Nanobody variants against a SmpA/OmlA domain lipoprotein

The target is a lipoprotein SmpA/OmlA domain-containing protein from Desulfobulbaceae. Its binding site consists mostly of beta strands, with some helix and loop residues, and the binder is a nanobody (VHH). All structures and binding outcomes here are computed rather than measured.

Target sequence: MRLQYPLRRRLLPLLCGLMLAGCVSAGKDFNVHMVPHIKLHQTTRAQIEQMFGPPWRTGVEDGRQTWSYGTYKYGVSDTLSRDLVVRFDADGTVASYTFNSNYPEDKQL

Starting binder: EVQLVESGGGLVKPGGSLRLSCAASGFTDGVIFRAWFRQAPGKEREFVSAIREDGSIHYVDSVKGRFTISRDNAKNSLYLQMNSLRAEDTAVYYCAALIDNIELGRPVLYWGQGTLVTVSS

Folding the sequences together gives this model.
Amino acid sequence: MRLQYPLRRRLLPLLCGLMLAGCVSAGKDFNVHMVPHIKLHQTTRAQIEQMFGPPWRTGVEDGRQTWSYGTYKYGVSDTLSRDLVVRFDADGTVASYTFNSNYPEDKQL
Amino acid sequence: EVQLVESGGGLVKPGGSLRLSCAASGFTDGVIFRAWFRQAPGKEREFVSAIREDGSIHYVDSVKGRFTISRDNAKNSLYLQMNSLRAEDTAVYYCAALIDNIELGRPVLYWGQGTLVTVSS
């Protein structure tokens, strides 16, 4: 057995998967640590996909294309939620975004 | 407005059966899943079973083979058939629905008020 401390990070997704019997979820995990790296009027649609993967939902708001990412978990005690809505200008750069989370570790973002 | 109303709780002996019902109103579409949760005295609320919009079903391990979730879309109702009941199944049972909210851009989880199930000799 190799006692590598980075292995703890890889086990968290596996532990969550093993705990599916104790929770029900919607959406898909996305890399929330990349949210502060979004640069308005600079970051492109392709870069958003590189940062977060394919969107969970696409839409249109006030004539702008939107991409949405969300993770919602409903388990033993509390609802845990994270979501990001990215709105693009006609030139394909980010016009604005909204990020909401009740994960304690996300308060630093 | 979304309303969920549970019924069918009561006192039953170990090994017995109960069927819970949940009448829902105030939504027409956008349902992601409908579910049963329960909360035993002195414990945190826990997931029991869910049925997703595509009909796929999930159970917590402790109830598999004993509980059956079902729905009637025409009546907008959710059911939980509970067989082979045990003392540890004693809890308040809550109906829940996760419904996409287009205006908020995220889903909202709605809860009923609960129905008490007591399994006791």

Numbering is sequential along each chain, with no antibody scheme. At the start, binder F33, L98 and L109 gather around target Y74, while CDR3 also meets target W56, R57 and Y72. CDR2 and the framework lie along target A21 to S25, and binder E44 touches target V76 and S77. Each variant is made from, and compared with, the best design so far, called the parent.

The first mutation is H to Q at position 58 in CDR2, where the histidine only grazes target A21 and C23. The predicted outcome for binding is an improvement. Q58 hydrogen bonds to the backbone of target C23, probably because its flexible amide reaches a partner that the ring cannot. This variant becomes the parent.

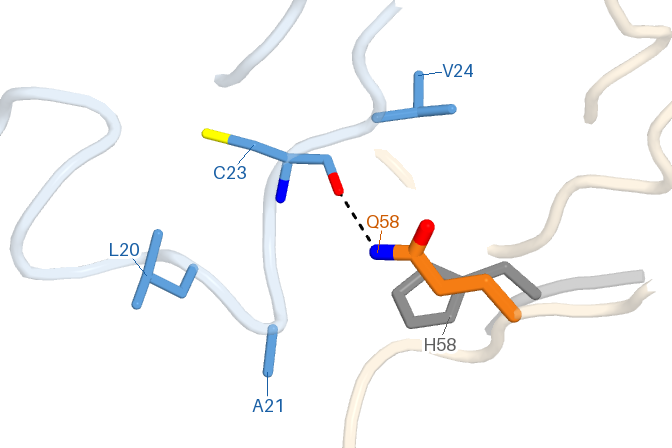
H to Q at position 58, with the old side chain gray, the new one orange, and target L20, A21, C23 and V24 blue. Here and below, any dashes link polar atoms that lie close in one sampled model; the text goes by what most predictions agree on, which may be fewer bonds.

The next variant has F to Y at position 33, a CDR1 residue resting against target V24 and Y74. It should bind far less tightly than the parent. No reliable pose emerges, so any explanation is tentative, but the added hydroxyl may be hard to accommodate in a close hydrophobic contact. F33 stays.

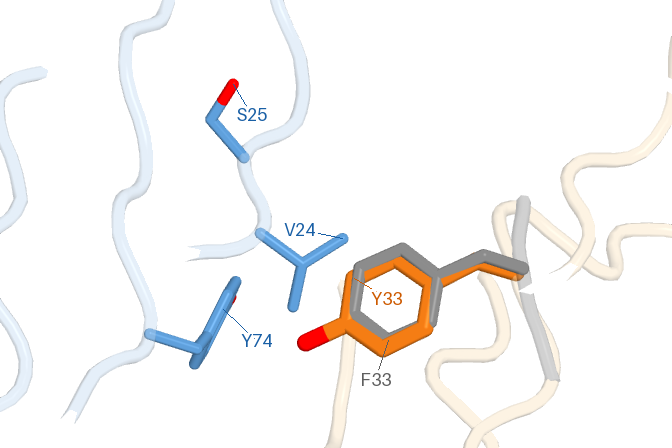
F to Y at position 33, overlaid on the parent's pose, with target V24, S25 and Y74.

In CDR3, G to F at position 105 replaces a glycine whose backbone hydrogen bonds to target R57. Owing to this mutation, the modelled complex strengthens. F105 trades that bond for packing against target E61 and V85, and the gain likely comes from covering surface that glycine leaves open. F105 is carried forward with Q58.

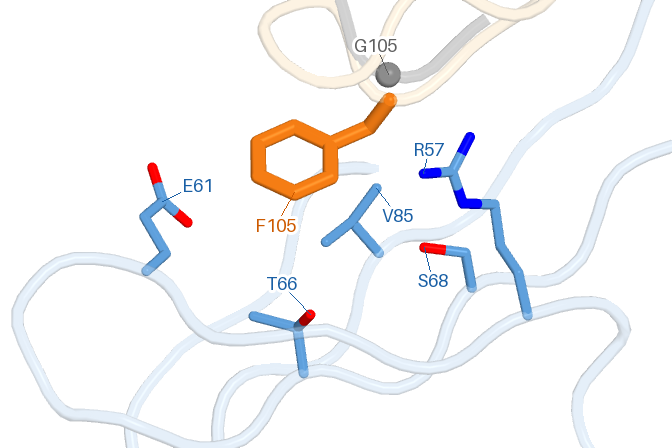
G to F at position 105, with target R57, E61, T66, S68 and V85.

Binder R52 in CDR2 hydrogen bonds to the backbone of target S25. If R to S is applied at position 52, binding is expected to go down. S52 makes no lasting contact with the target, presumably because it is too short to span the gap. The parent keeps R52.

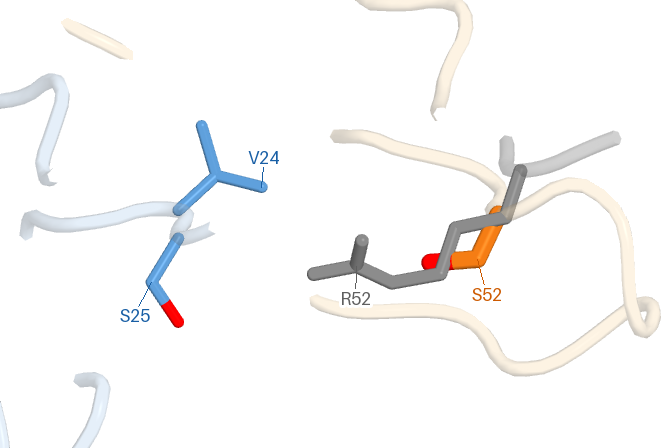
R to S at position 52, beside target V24 and S25.

Two mutations come together: R to S at position 52 and F to R at position 105. The old residues contact target S25, and E61 and V85, respectively. The predicted outcome is a large decline. S52 again sits free, and binder Q58 loses its bond to target C23. R105 forms a salt bridge with target E61 but also lies against the positive target R87. The pair fares worse than S52 alone, so charge repulsion or loss of the ring may add to the cost. Neither is kept.

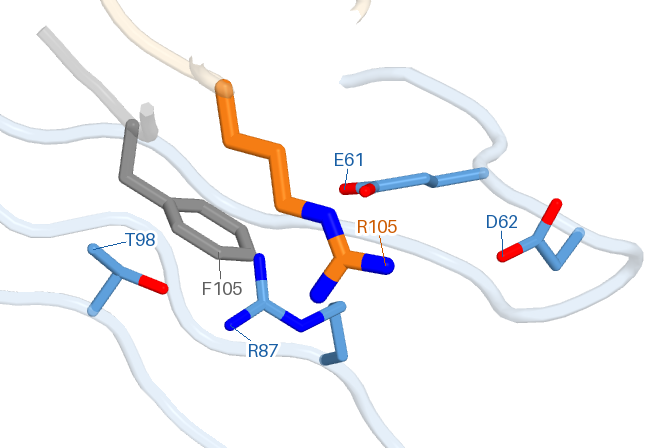
F to R at position 105, with the parent overlaid on the new pose, near target E61, D62, R87 and T98.

Another variant combines F to I at position 33 with L to I at position 109. Both original residues touch target Y74, and F33 also touches V24. It should bind much less tightly than the parent. I33 retains only V24, while I109 still meets Y74. Lost aromatic packing is a plausible cause, though the two effects cannot be separated. The parent stands.

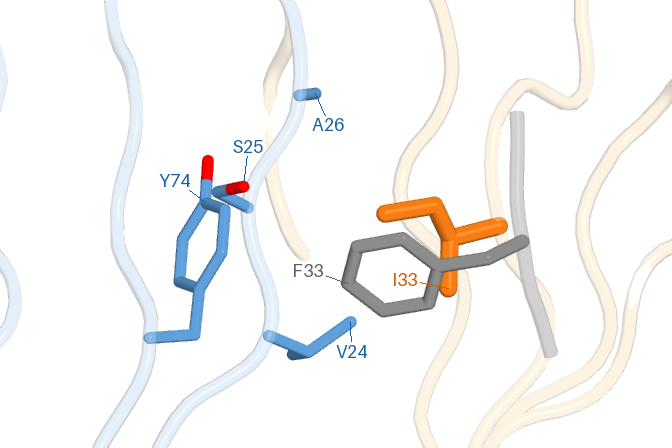
F to I at position 33, with target V24, S25, A26 and Y74.

R to I at position 106 changes a CDR3 residue that lies on target Y72 and forms a salt bridge with D83. With this mutation, the computed complex weakens. I106 sits against target D83 without pairing its charge and no longer meets Y72. These losses appear to outweigh a new backbone hydrogen bond from binder R45 to target S77 and packing of binder D100 against target R57. R106 stays.

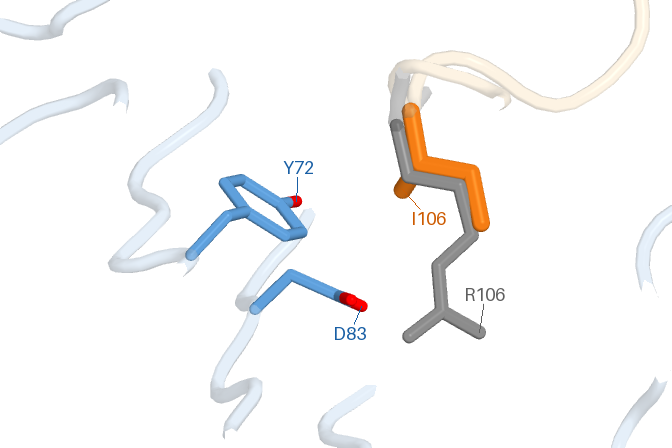
R to I at position 106, with the parent overlaid on the new pose, beside target Y72 and D83.

Further along CDR3, P107 rests on target W56 and Y72, and L109 on target Y74. If P to L at position 107 and L to R at position 109 are applied together, predicted binding falls steeply. The binder cannot be placed with confidence, leaving no contacts to explain the result. A looser loop or a charge in a hydrophobic patch could contribute. Both mutations are dropped.

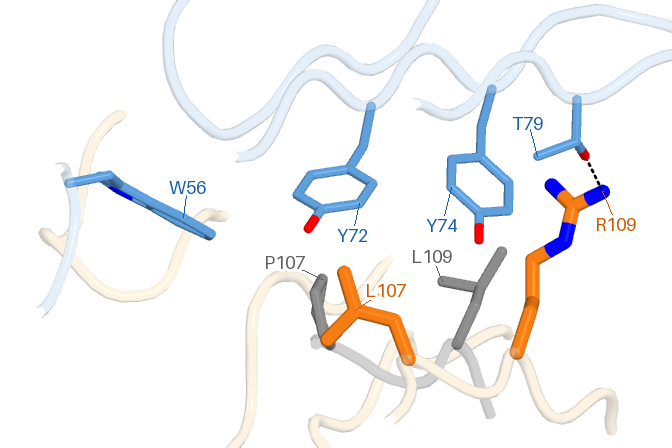
P to L at position 107 and L to R at position 109, with target W56, Y72, Y74 and T79.

The next mutation is L to F at position 98, where CDR3 touches target Y74. The computed outcome for binding is a decline. F98 reaches target A26 and Y72 as well as Y74, but binder F105 loses target V85 and binder R106 loses Y72. The larger ring seems to gain its contacts by displacing other parts of the loop. L98 is retained.

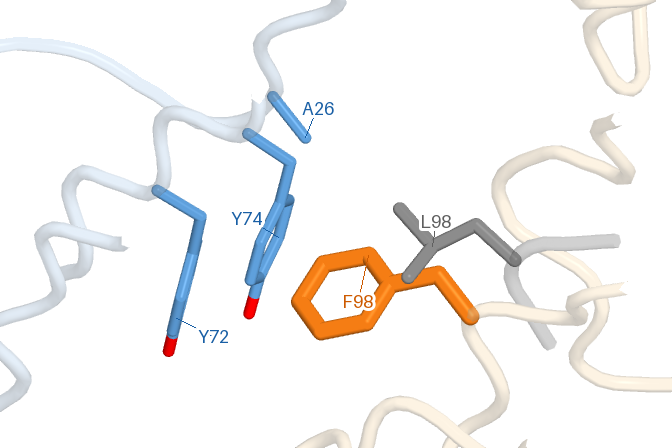
L to F at position 98, among target A26, Y72 and Y74.

A variant with P to M at position 107 replaces the ring lying against target W56 and Y72. It should bind less tightly than the parent. M107 keeps both partners, adds target A26 and hydrogen bonds through its backbone to Y72. Binder D100 gains packing with target W56, binder R106 shifts its packing from Y72 to D83, and binder A50 loses target V24. Proline's hold on the loop shape may matter more than the added contacts, and it stays.

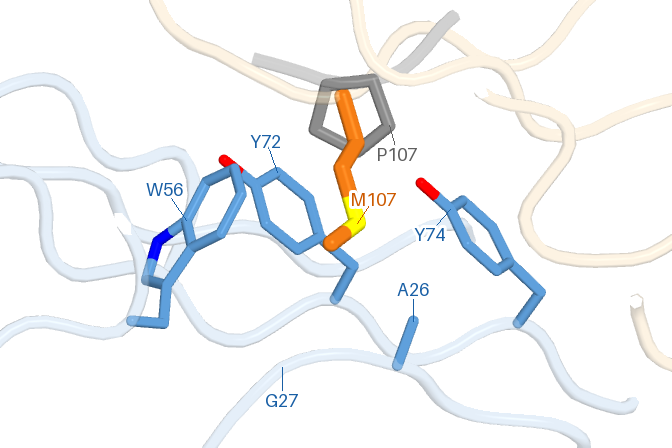
P to M at position 107, with target A26, G27, W56, Y72 and Y74.

L to N at position 109 puts an amide where leucine leans on target Y74. Owing to this mutation, the modelled complex weakens greatly. N109 still touches Y74, so the contacts alone do not explain the drop. A polar amide is probably costly to strip of water and a poor partner for the ring. L109 remains.

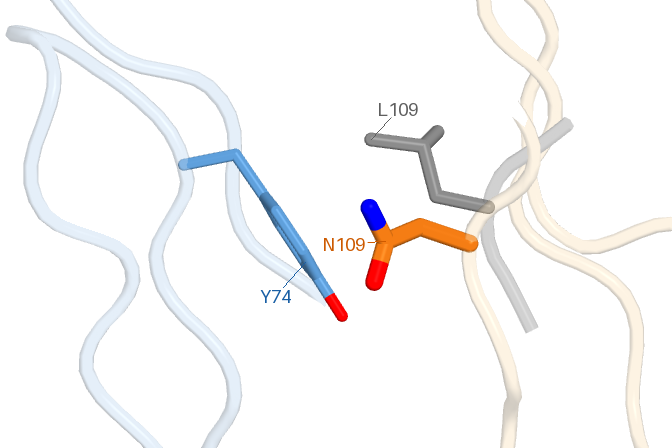
L to N at position 109, beside target Y74.

Binder F33 contacts target V24 and Y74, whereas I102 in CDR3 has no persistent partner on the target. If F to Y at position 33 is combined with I to Y at position 102, binding is predicted to go far down. There is no dependable pose. Y33 alone behaves the same way and could account for this, so little is learned about position 102. The parent is unchanged.

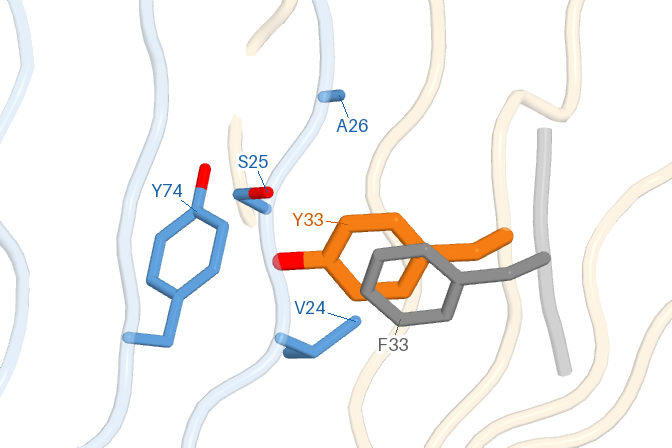
F to Y at position 33, near target V24, S25, A26 and Y74.

R to S at position 52 is now paired with L to V at position 98, changing residues that meet target S25 and Y74, respectively. The predicted outcome is a large decline. V98 still touches Y74, but S52 is disengaged. Binder E44 loses target S77, and binder F47 and Q58 both lose their contacts with target C23. The drop exceeds that for S52 alone, suggesting that the shorter valine further unsettles the fit. Neither mutation is kept.

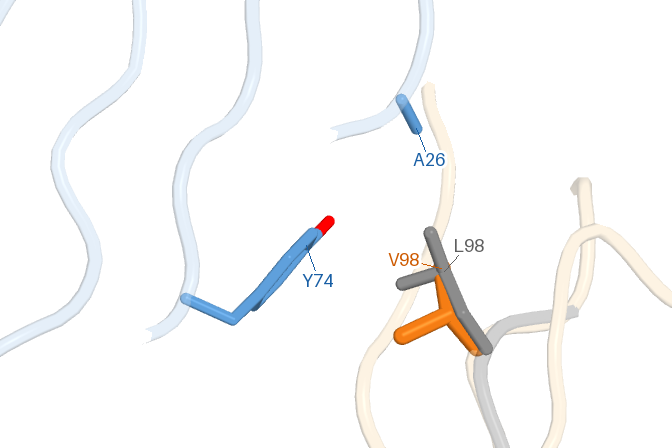
L to V at position 98, with target A26 and Y74.

The variant with F to T at position 105 replaces the ring against target E61 and V85. It should hold the target less tightly than the parent does. T105 merely brushes target R57, and binder R106 loses target Y72, although binder I32 gains target A26. Threonine is probably too small to cover this patch, and it is not adopted.

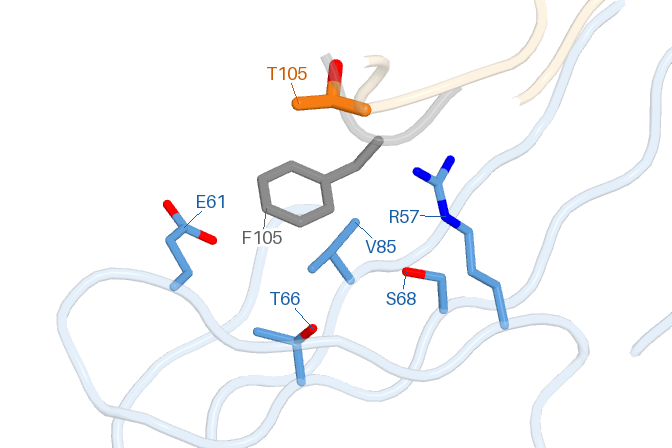
F to T at position 105, with target R57, E61, T66, S68 and V85.

I to V at position 32 in CDR1 accompanies F to W at position 105. In the parent, I32 touches target W56, and F105 touches target E61 and V85. With these mutations, the modelled complex strengthens. V32 only skims target A26 and R57, while W105 spreads over target T58, G59, E61, T66, S68 and V85 and hydrogen bonds to E61. The broad indole with its NH donor is a plausible reason, but neither mutation is tested alone. Both enter the parent.

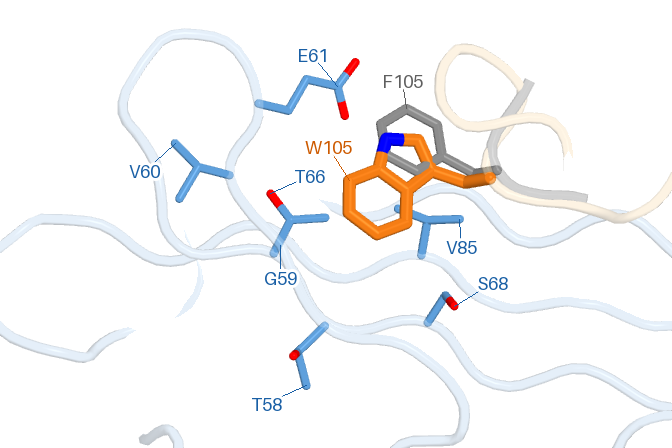
F to W at position 105, with target T58, G59, E61, T66, S68 and V85.

Binder W105 now covers that strand surface and bonds to target E61. If W to Q is applied at position 105, binding is expected to go down. Q105 hydrogen bonds to target E61 and T66, bonds through its backbone to R57, and touches V85. These polar contacts apparently cannot replace broad aromatic packing, so W105 stays.

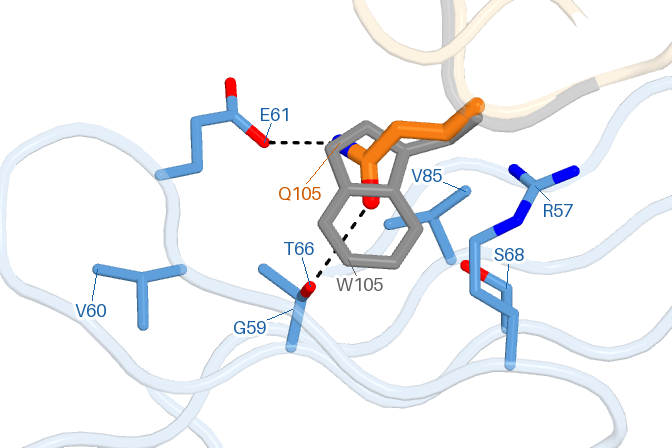
W to Q at position 105, with target R57, E61, T66 and V85.

Two CDR3 mutations are made: L to M at position 98 and R to Y at position 106. L98 touches target Y74, while R106 lies against target Y72 and D83 and pairs with the latter's charge. The computed outcome is a large decline. M98 meets target Y72 and Y74, and Y106 keeps only Y72. Binder V32 and D100 gain packing with target A26 and R57, respectively, and binder E44 hydrogen bonds to target S77. The missing salt bridge may contribute, as with I106, but the methionine's share is unknown. The parent stands.

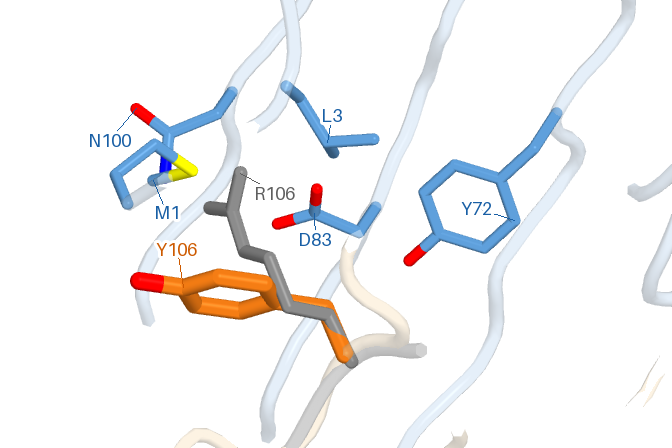
R to Y at position 106, with target Y72, D83 and N100.

A further variant joins F to Y at position 33 with Q to M at position 58. F33 sits against target V24 and Y74, and Q58 bonds to the backbone of target C23. The variant should bind far less tightly than the parent. It yields no trustworthy pose, like the others carrying Y33. Methionine lacks glutamine's hydrogen-bonding amide, but its own cost cannot be judged here. Neither is kept.

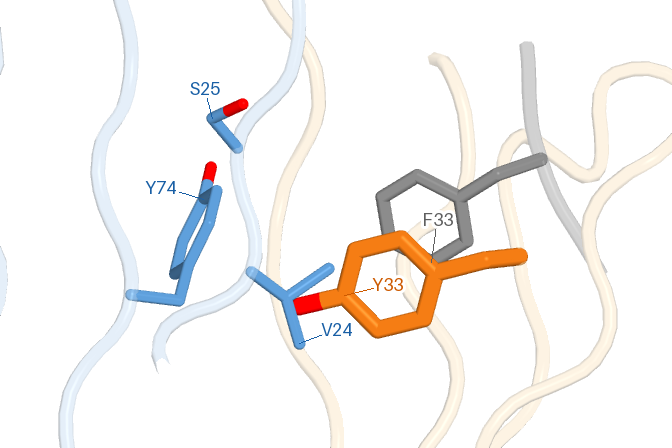
F to Y at position 33, beside target V24, S25 and Y74.

The best design of the series carries I to V at position 32, H to Q at position 58 and G to W at position 105. It is predicted to bind far better than the start, with a confidently modelled interface.

Final binder: EVQLVESGGGLVKPGGSLRLSCAASGFTDGVVFRAWFRQAPGKEREFVSAIREDGSIQYVDSVKGRFTISRDNAKNSLYLQMNSLRAEDTAVYYCAALIDNIELWRPVLYWGQGTLVTVSS

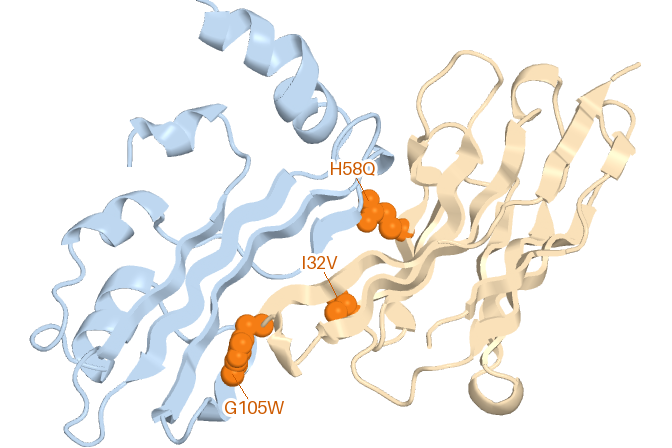
The whole final complex, with the target pale blue, the binder pale orange, and side chains that differ from the start as orange spheres.

The predictions favor a closely fitted hydrophobic group around target Y74: phenylalanine at binder position 33 and leucines at 98 and 109. Next to it, they favor proline at 107 against target W56 and Y72, and arginine at 106 to pair with target D83. Position 105 does best with a large aromatic ring on the strands around target E61 and V85, with tryptophan, alongside V32, in the top design.

Along target C23 to S25, the preference is for polar side chains long enough to reach the backbone, supplied by binder Q58 and R52. Binder F47 and V60 pack along target A21 to V24, binder E44 meets target V76 and S77, and binder D100 forms a salt bridge with target R57, although no variant tests these positions.

The predictions argue against tyrosine at binder position 33, a polar residue such as asparagine at 109, phenylalanine at 98, a short side chain at 52, and giving up the ring at 105, the charge at 106 or the proline at 107. Added contacts do not by themselves improve predicted binding, especially when they disturb packing elsewhere in CDR3.